Shaping a minibinder against arsenate reductase ArsC

How does a helical binder hold on to a surface made mostly of loops? This site on the bacterial arsenate reductase ArsC mixes prolines and aliphatic side chains with charged residues and exposed backbone. A partner has to cover the nonpolar parts while compensating the polar groups for the water they lose.

The target sequence is: MKEKIKIAFVCVHNSCRSQMAEAIAKLIAADSFEAYSAGVEIKQLNQEAVAVIHELYGVDMNQSQKSKLISDIPPVDIVVTMGCNVDCPYLPCRYREDWGLEDPTGKDKTEFIKTAELIENKLRDLKDRIKSGKLKI

The starting binder, 73 residues long, is: NMSLAEQLKDFLGYYAYYRKKVAEGKTEIADKIRKQLVYYAKMIIEEYEGAEGEDAKDLDIIREVLAILKALQ

A model of the two together, with the target as the first chain:
Amino acid sequence: MKEKIKIAFVCVHNSCRSQMAEAIAKLIAADSFEAYSAGVEIKQLNQEAVAVIHELYGVDMNQSQKSKLISDIPPVDIVVTMGCNVDCPYLPCRYREDWGLEDPTGKDKTEFIKTAELIENKLRDLKDRIKSGKLKI
Amino acid sequence: NMSLAEQLKDFLGYYAYYRKKVAEGKTEIADKIRKQLVYYAKMIIEEYEGAEGEDAKDLDIIREVLAILKALQ
């Protein structure tokens, strides 16, 4: 493979979960993935998510990322839905999975931290499955 | 990895989403989706042509994808 695997994280609004996943993937999985995120009814980037990602990882998502429609991202190899299976459109790809994450929007800071930890664990697992050949892309 | 049939299902669902945006008058969004659908149609056709073995179902899938690709261009 000459090029990195393109991955898109998708939720309805592209304001919280999928944005957090993009940021974390760019930090811990840049050797494996070219990461994007998108939604279908975009809203402004969630500032509690911005704060938590900055606190945990030192990244300012306000400078590096913005909410985008699924029509605004390039074609990708992998689509990861954040827990919106019924509400998510059919974005074509080579492989898809759902991470079933609860939306931390409007909840305590600890819920945002838990979400970030789950995302990190899911990313490492996905990366390991690809590296080992269990998932071929 | 997704089967050709699963890829067709996603492709058709996204084509329906395209048609919805056209019906809503969302021309700029629809055009972006149209370009994505053209890319995905070509990707599906290339993967079929690179695969060994031919199944009657696979031929029907490719014919449908080709018909939509023609309509999009």

Every verdict on binding here comes from a computed assessment of a computed structure, and nothing is measured. Each variant makes one swap in the incumbent, the best design so far, and is compared with it.

1. What does E47D, which shortens an acidic side chain in the binder's second helix, do to the design? Result: predicted affinity is higher. Glu47 forms a salt bridge with the target's Arg94, and Asp47 forms the same one, so the contacts alone do not explain the gain. With one methylene fewer, aspartate may give up less freedom of movement on pairing. E47D is carried forward.

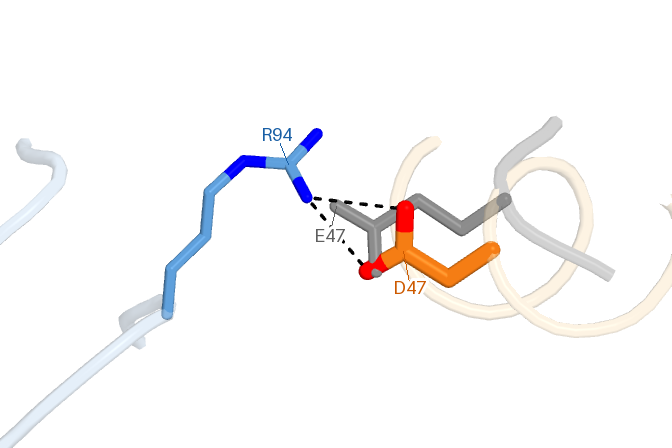
E47D beside the target's Arg94, with the old side chain in gray, the new one in orange and the target in blue. Here and below, any dashes link polar atoms that lie close in one sampled model; only those that persist from model to model count as bonds in the text.

2. How does K32Y fare, trading a positive charge in the second helix for an aromatic ring? Result: it is expected to be a much weaker binder. Lys32 rests against the target's Ser71 and forms a salt bridge with Asp72. The variant cannot be placed reliably on the target, so the contacts of Tyr32 are unknown. A neutral ring cannot supply the charge pair, which is a plausible cause. Lys32 stays.

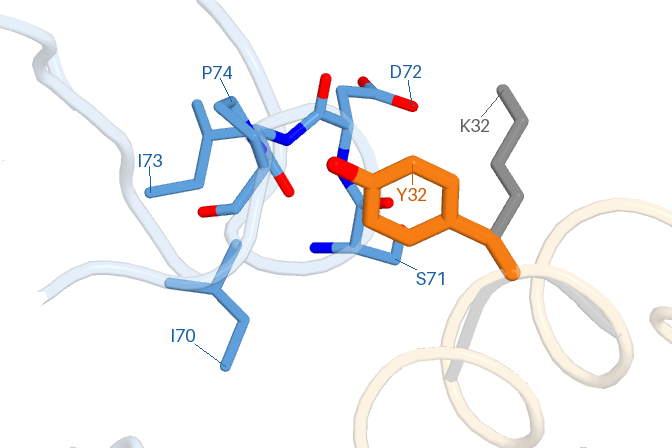
K32Y, laid onto the earlier design's pose, with the target's Ile70 through Pro74.

3. What if Y39T puts a small, branched alcohol in place of a ring in the second helix? Result: the variant comes out behind in the prediction. Tyr39 and Thr39 both lie against the target's Pro75, so no lost partner accounts for this. Threonine branches at its beta carbon, which tends to sit poorly in a helix and may be the cost here. The incumbent is unchanged.

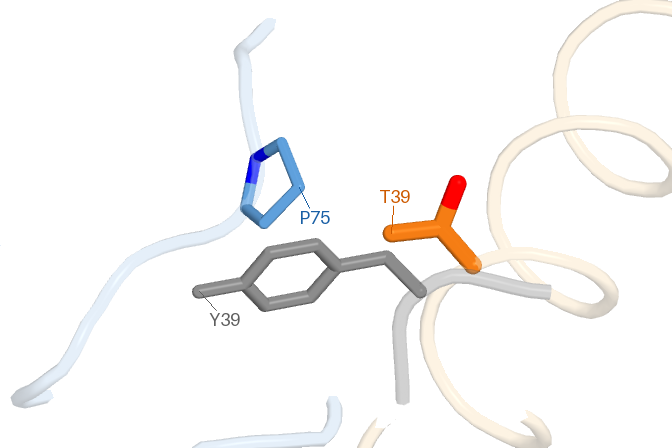
Y39T next to the target's Pro75.

4. Does Q7R, adding length and positive charge in the first helix, help or hurt? Result: the swap is expected to enhance affinity. Gln7 only grazes the target's Cys93, whereas Arg7 hydrogen bonds to that residue's backbone and lies along Arg94. The binder's Met2 also exchanges its contact with the target's Cys93 for one with Arg96. Two positive charges now sit close together, but the new bond and packing seem to outweigh the repulsion. The incumbent becomes Q7R/E47D.

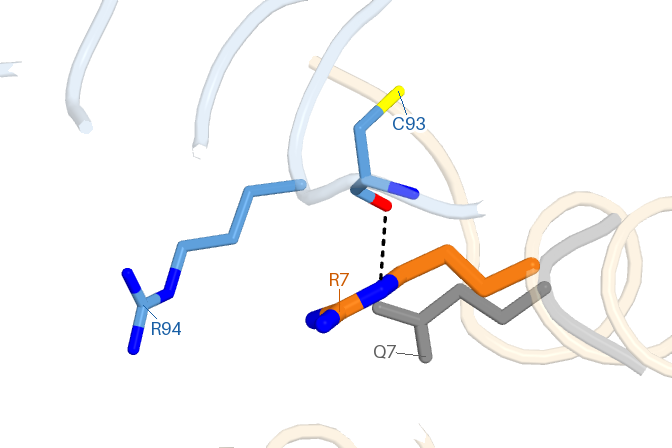
Q7R with the target's Cys93 and Arg94.

5. What follows from M2W, in the loop at the binder's N terminus? Result: predicted affinity is far lower. Met2 lies across the target's Arg94, Tyr95 and Arg96, and Trp2 keeps only Tyr95 and Arg96. A flexible methionine can probably follow this stretch, where loop turns into strand, more closely than a rigid indole can. Met2 is retained.

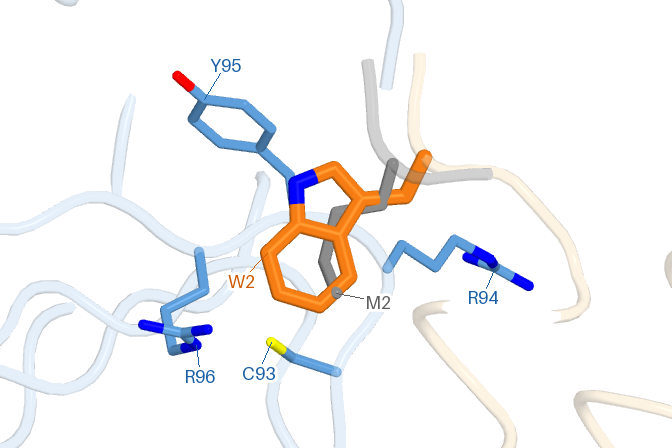
M2W alongside the target's Cys93, Arg94, Tyr95 and Arg96.

6. Suppose I29R replaces a hydrocarbon side chain in the second helix with a charged one: what happens? Result: predicted affinity is about the same. Arg29 touches the target's Leu69 as Ile29 does, perhaps using the nonpolar stem of its side chain. Elsewhere, a hydrogen bond that the incumbent's Tyr40 makes to the backbone of the target's Val76 is lost, with no evident net cost. The incumbent keeps Ile29.

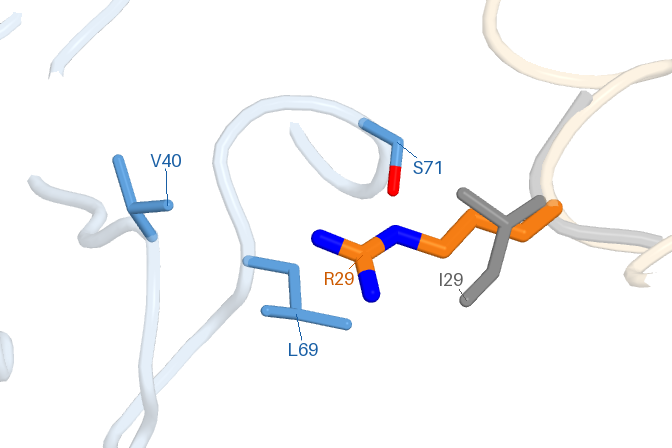
I29R near the target's Val40, Leu69 and Ser71.

7. Where does Y39S land, with a small, unbranched alcohol in the second helix? Result: it comes out ahead in the prediction. Ser39 keeps the contact that Tyr39 makes with the target's Pro75, while the binder's Tyr40 loses its hydrogen bonds to the target backbone at Val76 and Pro92. These contacts do not explain the gain. Small size alone is an unlikely reason, given the threonine result; serine may shed bulk without the penalty of branching. The incumbent is now Q7R/Y39S/E47D.

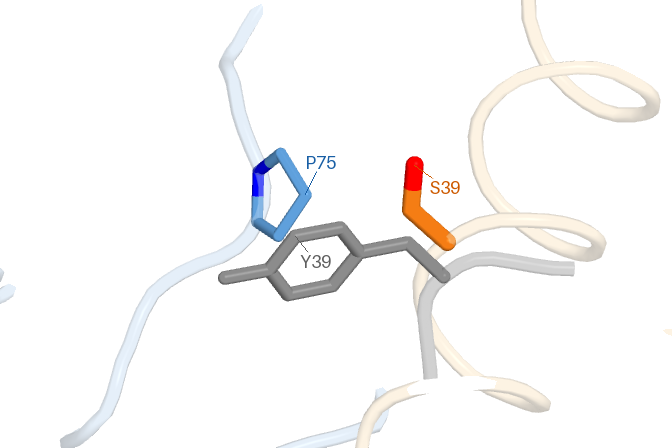
Y39S next to the target's Pro75.

8. What is the effect of Q36V, which turns an amide in the second helix into a short hydrocarbon? Result: the swap is expected to reduce affinity sharply. Gln36 hydrogen bonds to the target backbone at Ile70 and Ile73 and leans on Ser71. Val36 has no side-chain group for such bonds and touches Pro75 instead. The binder's Ile29 leaves the target's Leu69, and Tyr40 of the binder trades the target's Leu91 for Cys93. Nonpolar contact appears a poor substitute for those backbone bonds, and Gln36 stays.

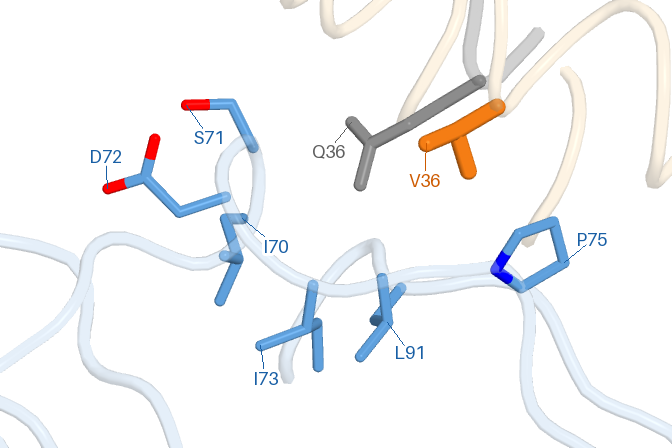
Q36V among the target's Ile70 through Ile73, Pro75 and Leu91.

9. How does the design respond when Y40F removes a hydroxyl from a ring in the second helix? Result: variant and incumbent come out roughly level in the prediction. Both rings sit against the target's Pro75, Leu91 and Pro92. Tyr40 has already lost its backbone hydrogen bonds in this incumbent, so the ring seems to be the part that counts. Tyr40 remains.

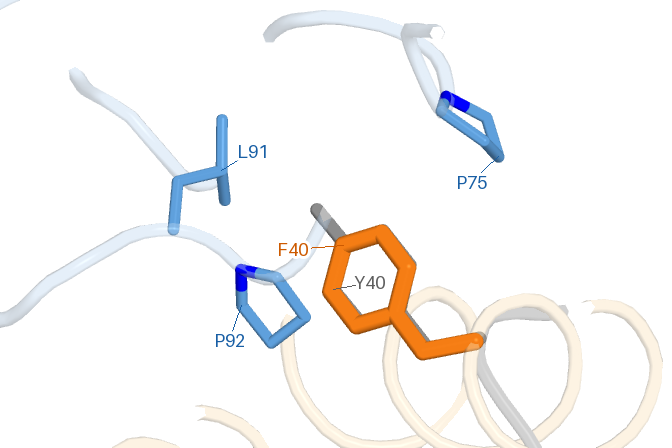
Y40F with the target's Pro75, Leu91 and Pro92.

10. And Y14L, an aliphatic side chain for an aromatic one in the first helix? Result: this is expected to be a far weaker binder. Tyr14 spans the target's Ile70, Leu91 and Pro92, but Leu14 reaches only Pro92. The binder's Tyr17, Ile29 and Tyr40 also lose the target's Pro89, Leu69 and Leu91, respectively. Tyr40 regains its backbone bonds and the binder's Met2 picks up the target's Cys93, but these do not compensate. The broad ring probably helps seat the whole nonpolar patch, and it is kept.

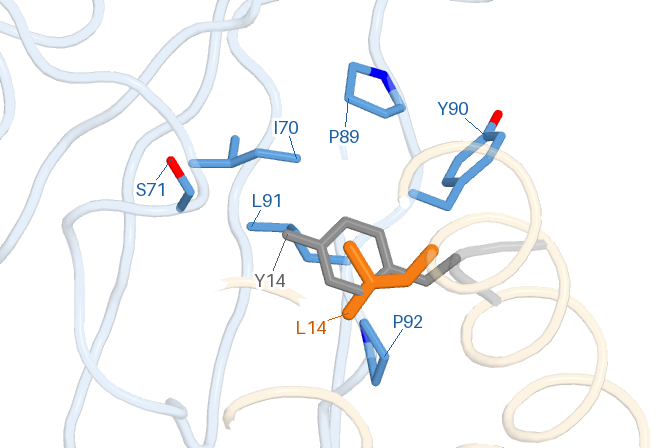
Y14L with the target's Ile70, Ser71 and Pro89 through Pro92.

11. Now that other positions have changed, what does D47E do by restoring the longer acid? Result: predicted affinity is much lower. In this incumbent, Asp47 both nestles against the target's Arg94 and forms a salt bridge with it. Glu47 keeps only the salt bridge, although the binder's Tyr40 recovers its bond to the target backbone at Pro92. This agrees with the first variant and suggests that close fit matters as well as charge. Asp47 stays.

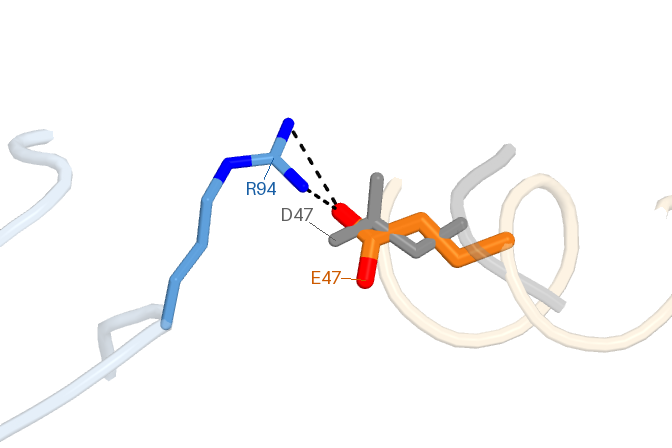
D47E beside the target's Arg94.

12. What happens when R7G removes a side chain from the first helix altogether? Result: the variant comes out far behind in the prediction. Arg7 bonds to the backbone of the target's Cys93 and rests on Arg94, while Gly7 makes no lasting contact. Among other shifts, the binder's Met2 loses the target's Arg96, and the binder's Asp47 no longer packs against Arg94. Glycine may also loosen the helix. The incumbent stands.

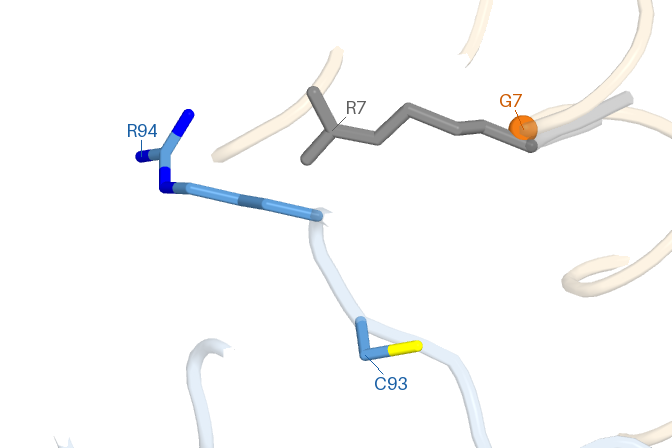
R7G with the target's Cys93 and Arg94.

13. Which way does Q36Y move things, bringing a large ring with a hydroxyl into the second helix? Result: it is expected to reduce affinity greatly. Tyr36 touches the target's Pro74, Pro75, Leu91 and Pro92 and hydrogen bonds to the backbone of Val76 and Pro92. However, the bonds from Gln36 to the target's Ile70 and Ile73 are gone. The binder's Tyr40 shifts from the target's Pro75 to Cys93, and the binder's Asp10 and Ile29 lose the target's Tyr90 and Leu69. As with valine, giving up those particular backbone bonds seems costly, even with new contacts in return. Gln36 is retained.

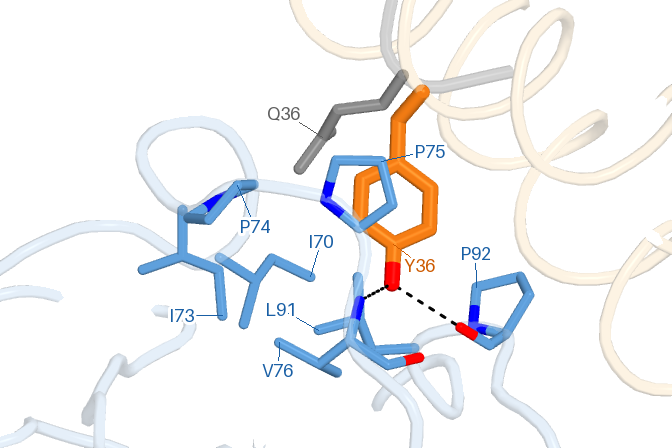
Q36Y among the target's Ile70, Ile73 through Val76, Leu91 and Pro92.

14. How does R7N compare, with a short, neutral amide in the first helix? Result: a much weaker binder is expected. Asn7 merely brushes the target's Cys93, lacking both the backbone bond and the Arg94 contact of Arg7. The binder's Tyr40 also comes away from the target's Pro75 and Leu91, and the binder's Asp47 loses its packing against Arg94. Asparagine can donate hydrogen bonds but is probably too short to do so here. Arg7 stays.

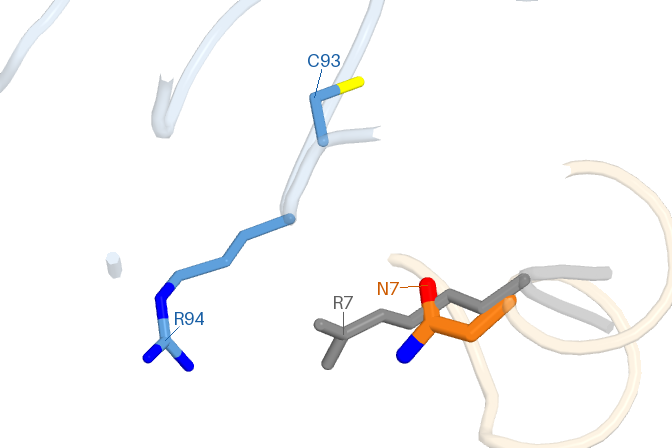
R7N with the target's Cys93 and Arg94.

15. What about R7L, a nonpolar residue at the same position? Result: predicted affinity is far lower. Leu7 makes only glancing contact with the target's Cys93 and cannot replace the hydrogen bond of Arg7. The binder's Met2, Tyr40 and Asp47 lose packing against the target's Arg96, Leu91 and Arg94, respectively. Since leucine favors helices, helix stability alone is unlikely to explain the preference for arginine. The swap is not kept.

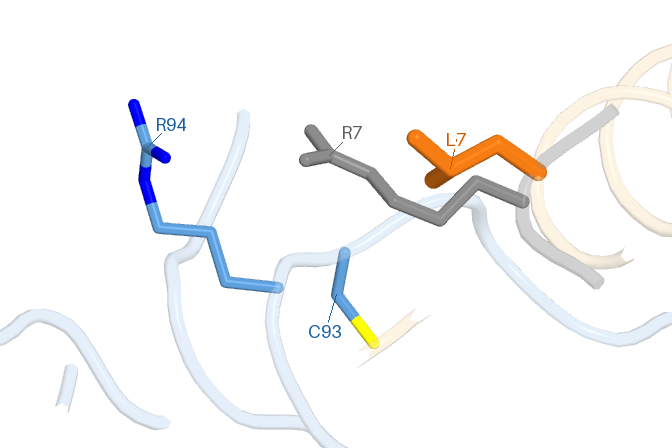
R7L with the target's Cys93 and Arg94.

16. What does Y14R bring, placing a long, charged side chain where the first helix has a ring? Result: it comes out well behind in the prediction, by a large margin. Arg14 holds on to the target's Pro92 but gives up Ile70 and Leu91. The binder's Tyr17 loses the target's Ile70 and Pro89, and the binder's Asp10 moves from the target's Tyr90 to Pro92. Taken with leucine, this suggests that neither length nor hydrophobicity can replace a flat aromatic face. Tyr14 remains.

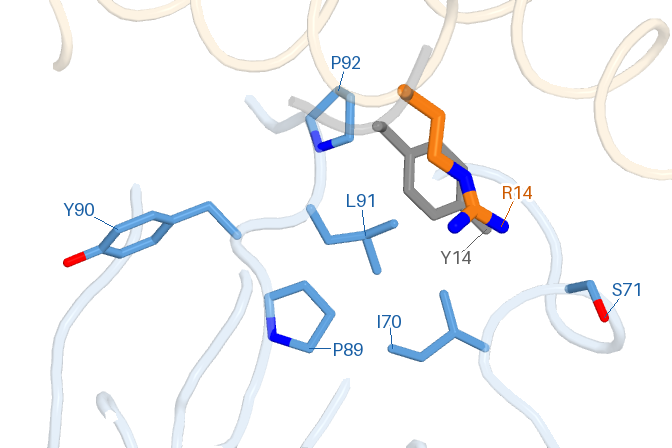
Y14R with the target's Ile70, Ser71 and Pro89 through Pro92.

17. How does R7Q fare, returning the starting residue to the present background? Result: the swap is expected to reduce affinity substantially. Gln7 scarcely reaches the target's Cys93, and the backbone bond and Arg94 contact of Arg7 disappear. The binder's Met2 regains the target's Cys93, and the binder's Tyr40 its bond to the target backbone at Pro92, without making up the difference. Of the residues tried here, only arginine appears to combine enough reach with a hydrogen bond donor. The incumbent holds.

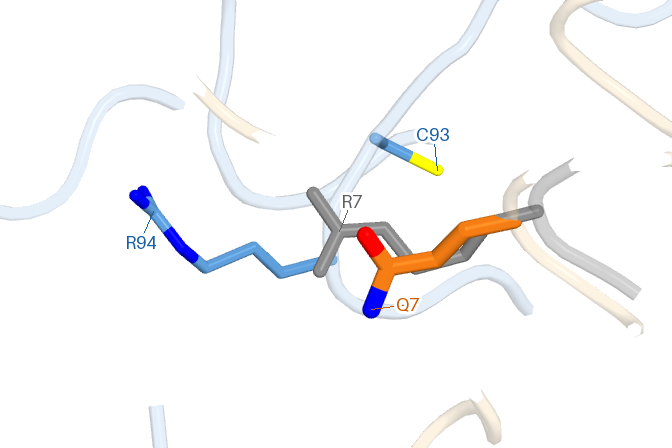
R7Q with the target's Cys93 and Arg94.

The best design overall is Q7R/Y39S/E47D. Its interface is modelled with confidence, and it is expected to be a much stronger binder than the start.

Its sequence is: NMSLAERLKDFLGYYAYYRKKVAEGKTEIADKIRKQLVSYAKMIIEDYEGAEGEDAKDLDIIREVLAILKALQ

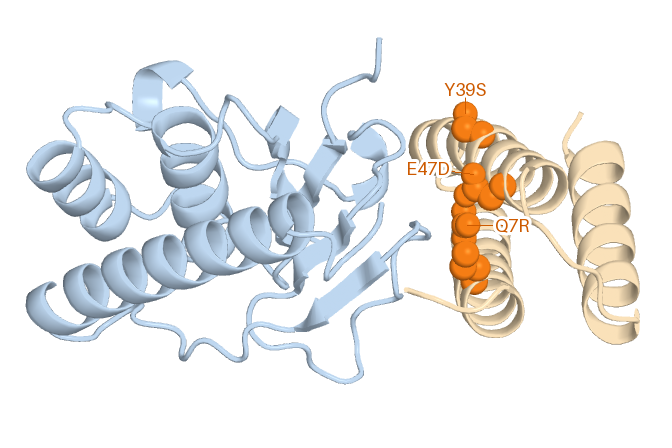
The whole final complex, with the target in pale blue, the binder in pale orange and the side chains changed by Q7R/Y39S/E47D as orange spheres.

So what does this target want from a binder? Along the target's Cys93 to Arg96, the predictions favor a flexible methionine at binder position 2, an arginine at 7 that reaches the backbone, and a short acid at 47 held close to Arg94. Along the target's Ile70 to Ile73, they favor a lysine at binder position 32 to pair with Asp72 and a glutamine at 36 to hydrogen bond with the backbone. Over the nonpolar patch around the target's Leu91 and Pro92, they favor an aromatic ring at binder position 14, with tyrosine or phenylalanine serving about equally at 40.

Binder position 29 accepts isoleucine or arginine, and 39 does best with serine among the residues tried. The binder's Asn1, Asp10, Tyr17, Ile33 and Met43 also touch the target, but no variant tests them. The predictions argue against bulky rings at 2, 32 and 36, beta-branched residues at 36 and 39, shorter side chains at 7, the longer acid at 47, and leucine or arginine in place of the ring at 14.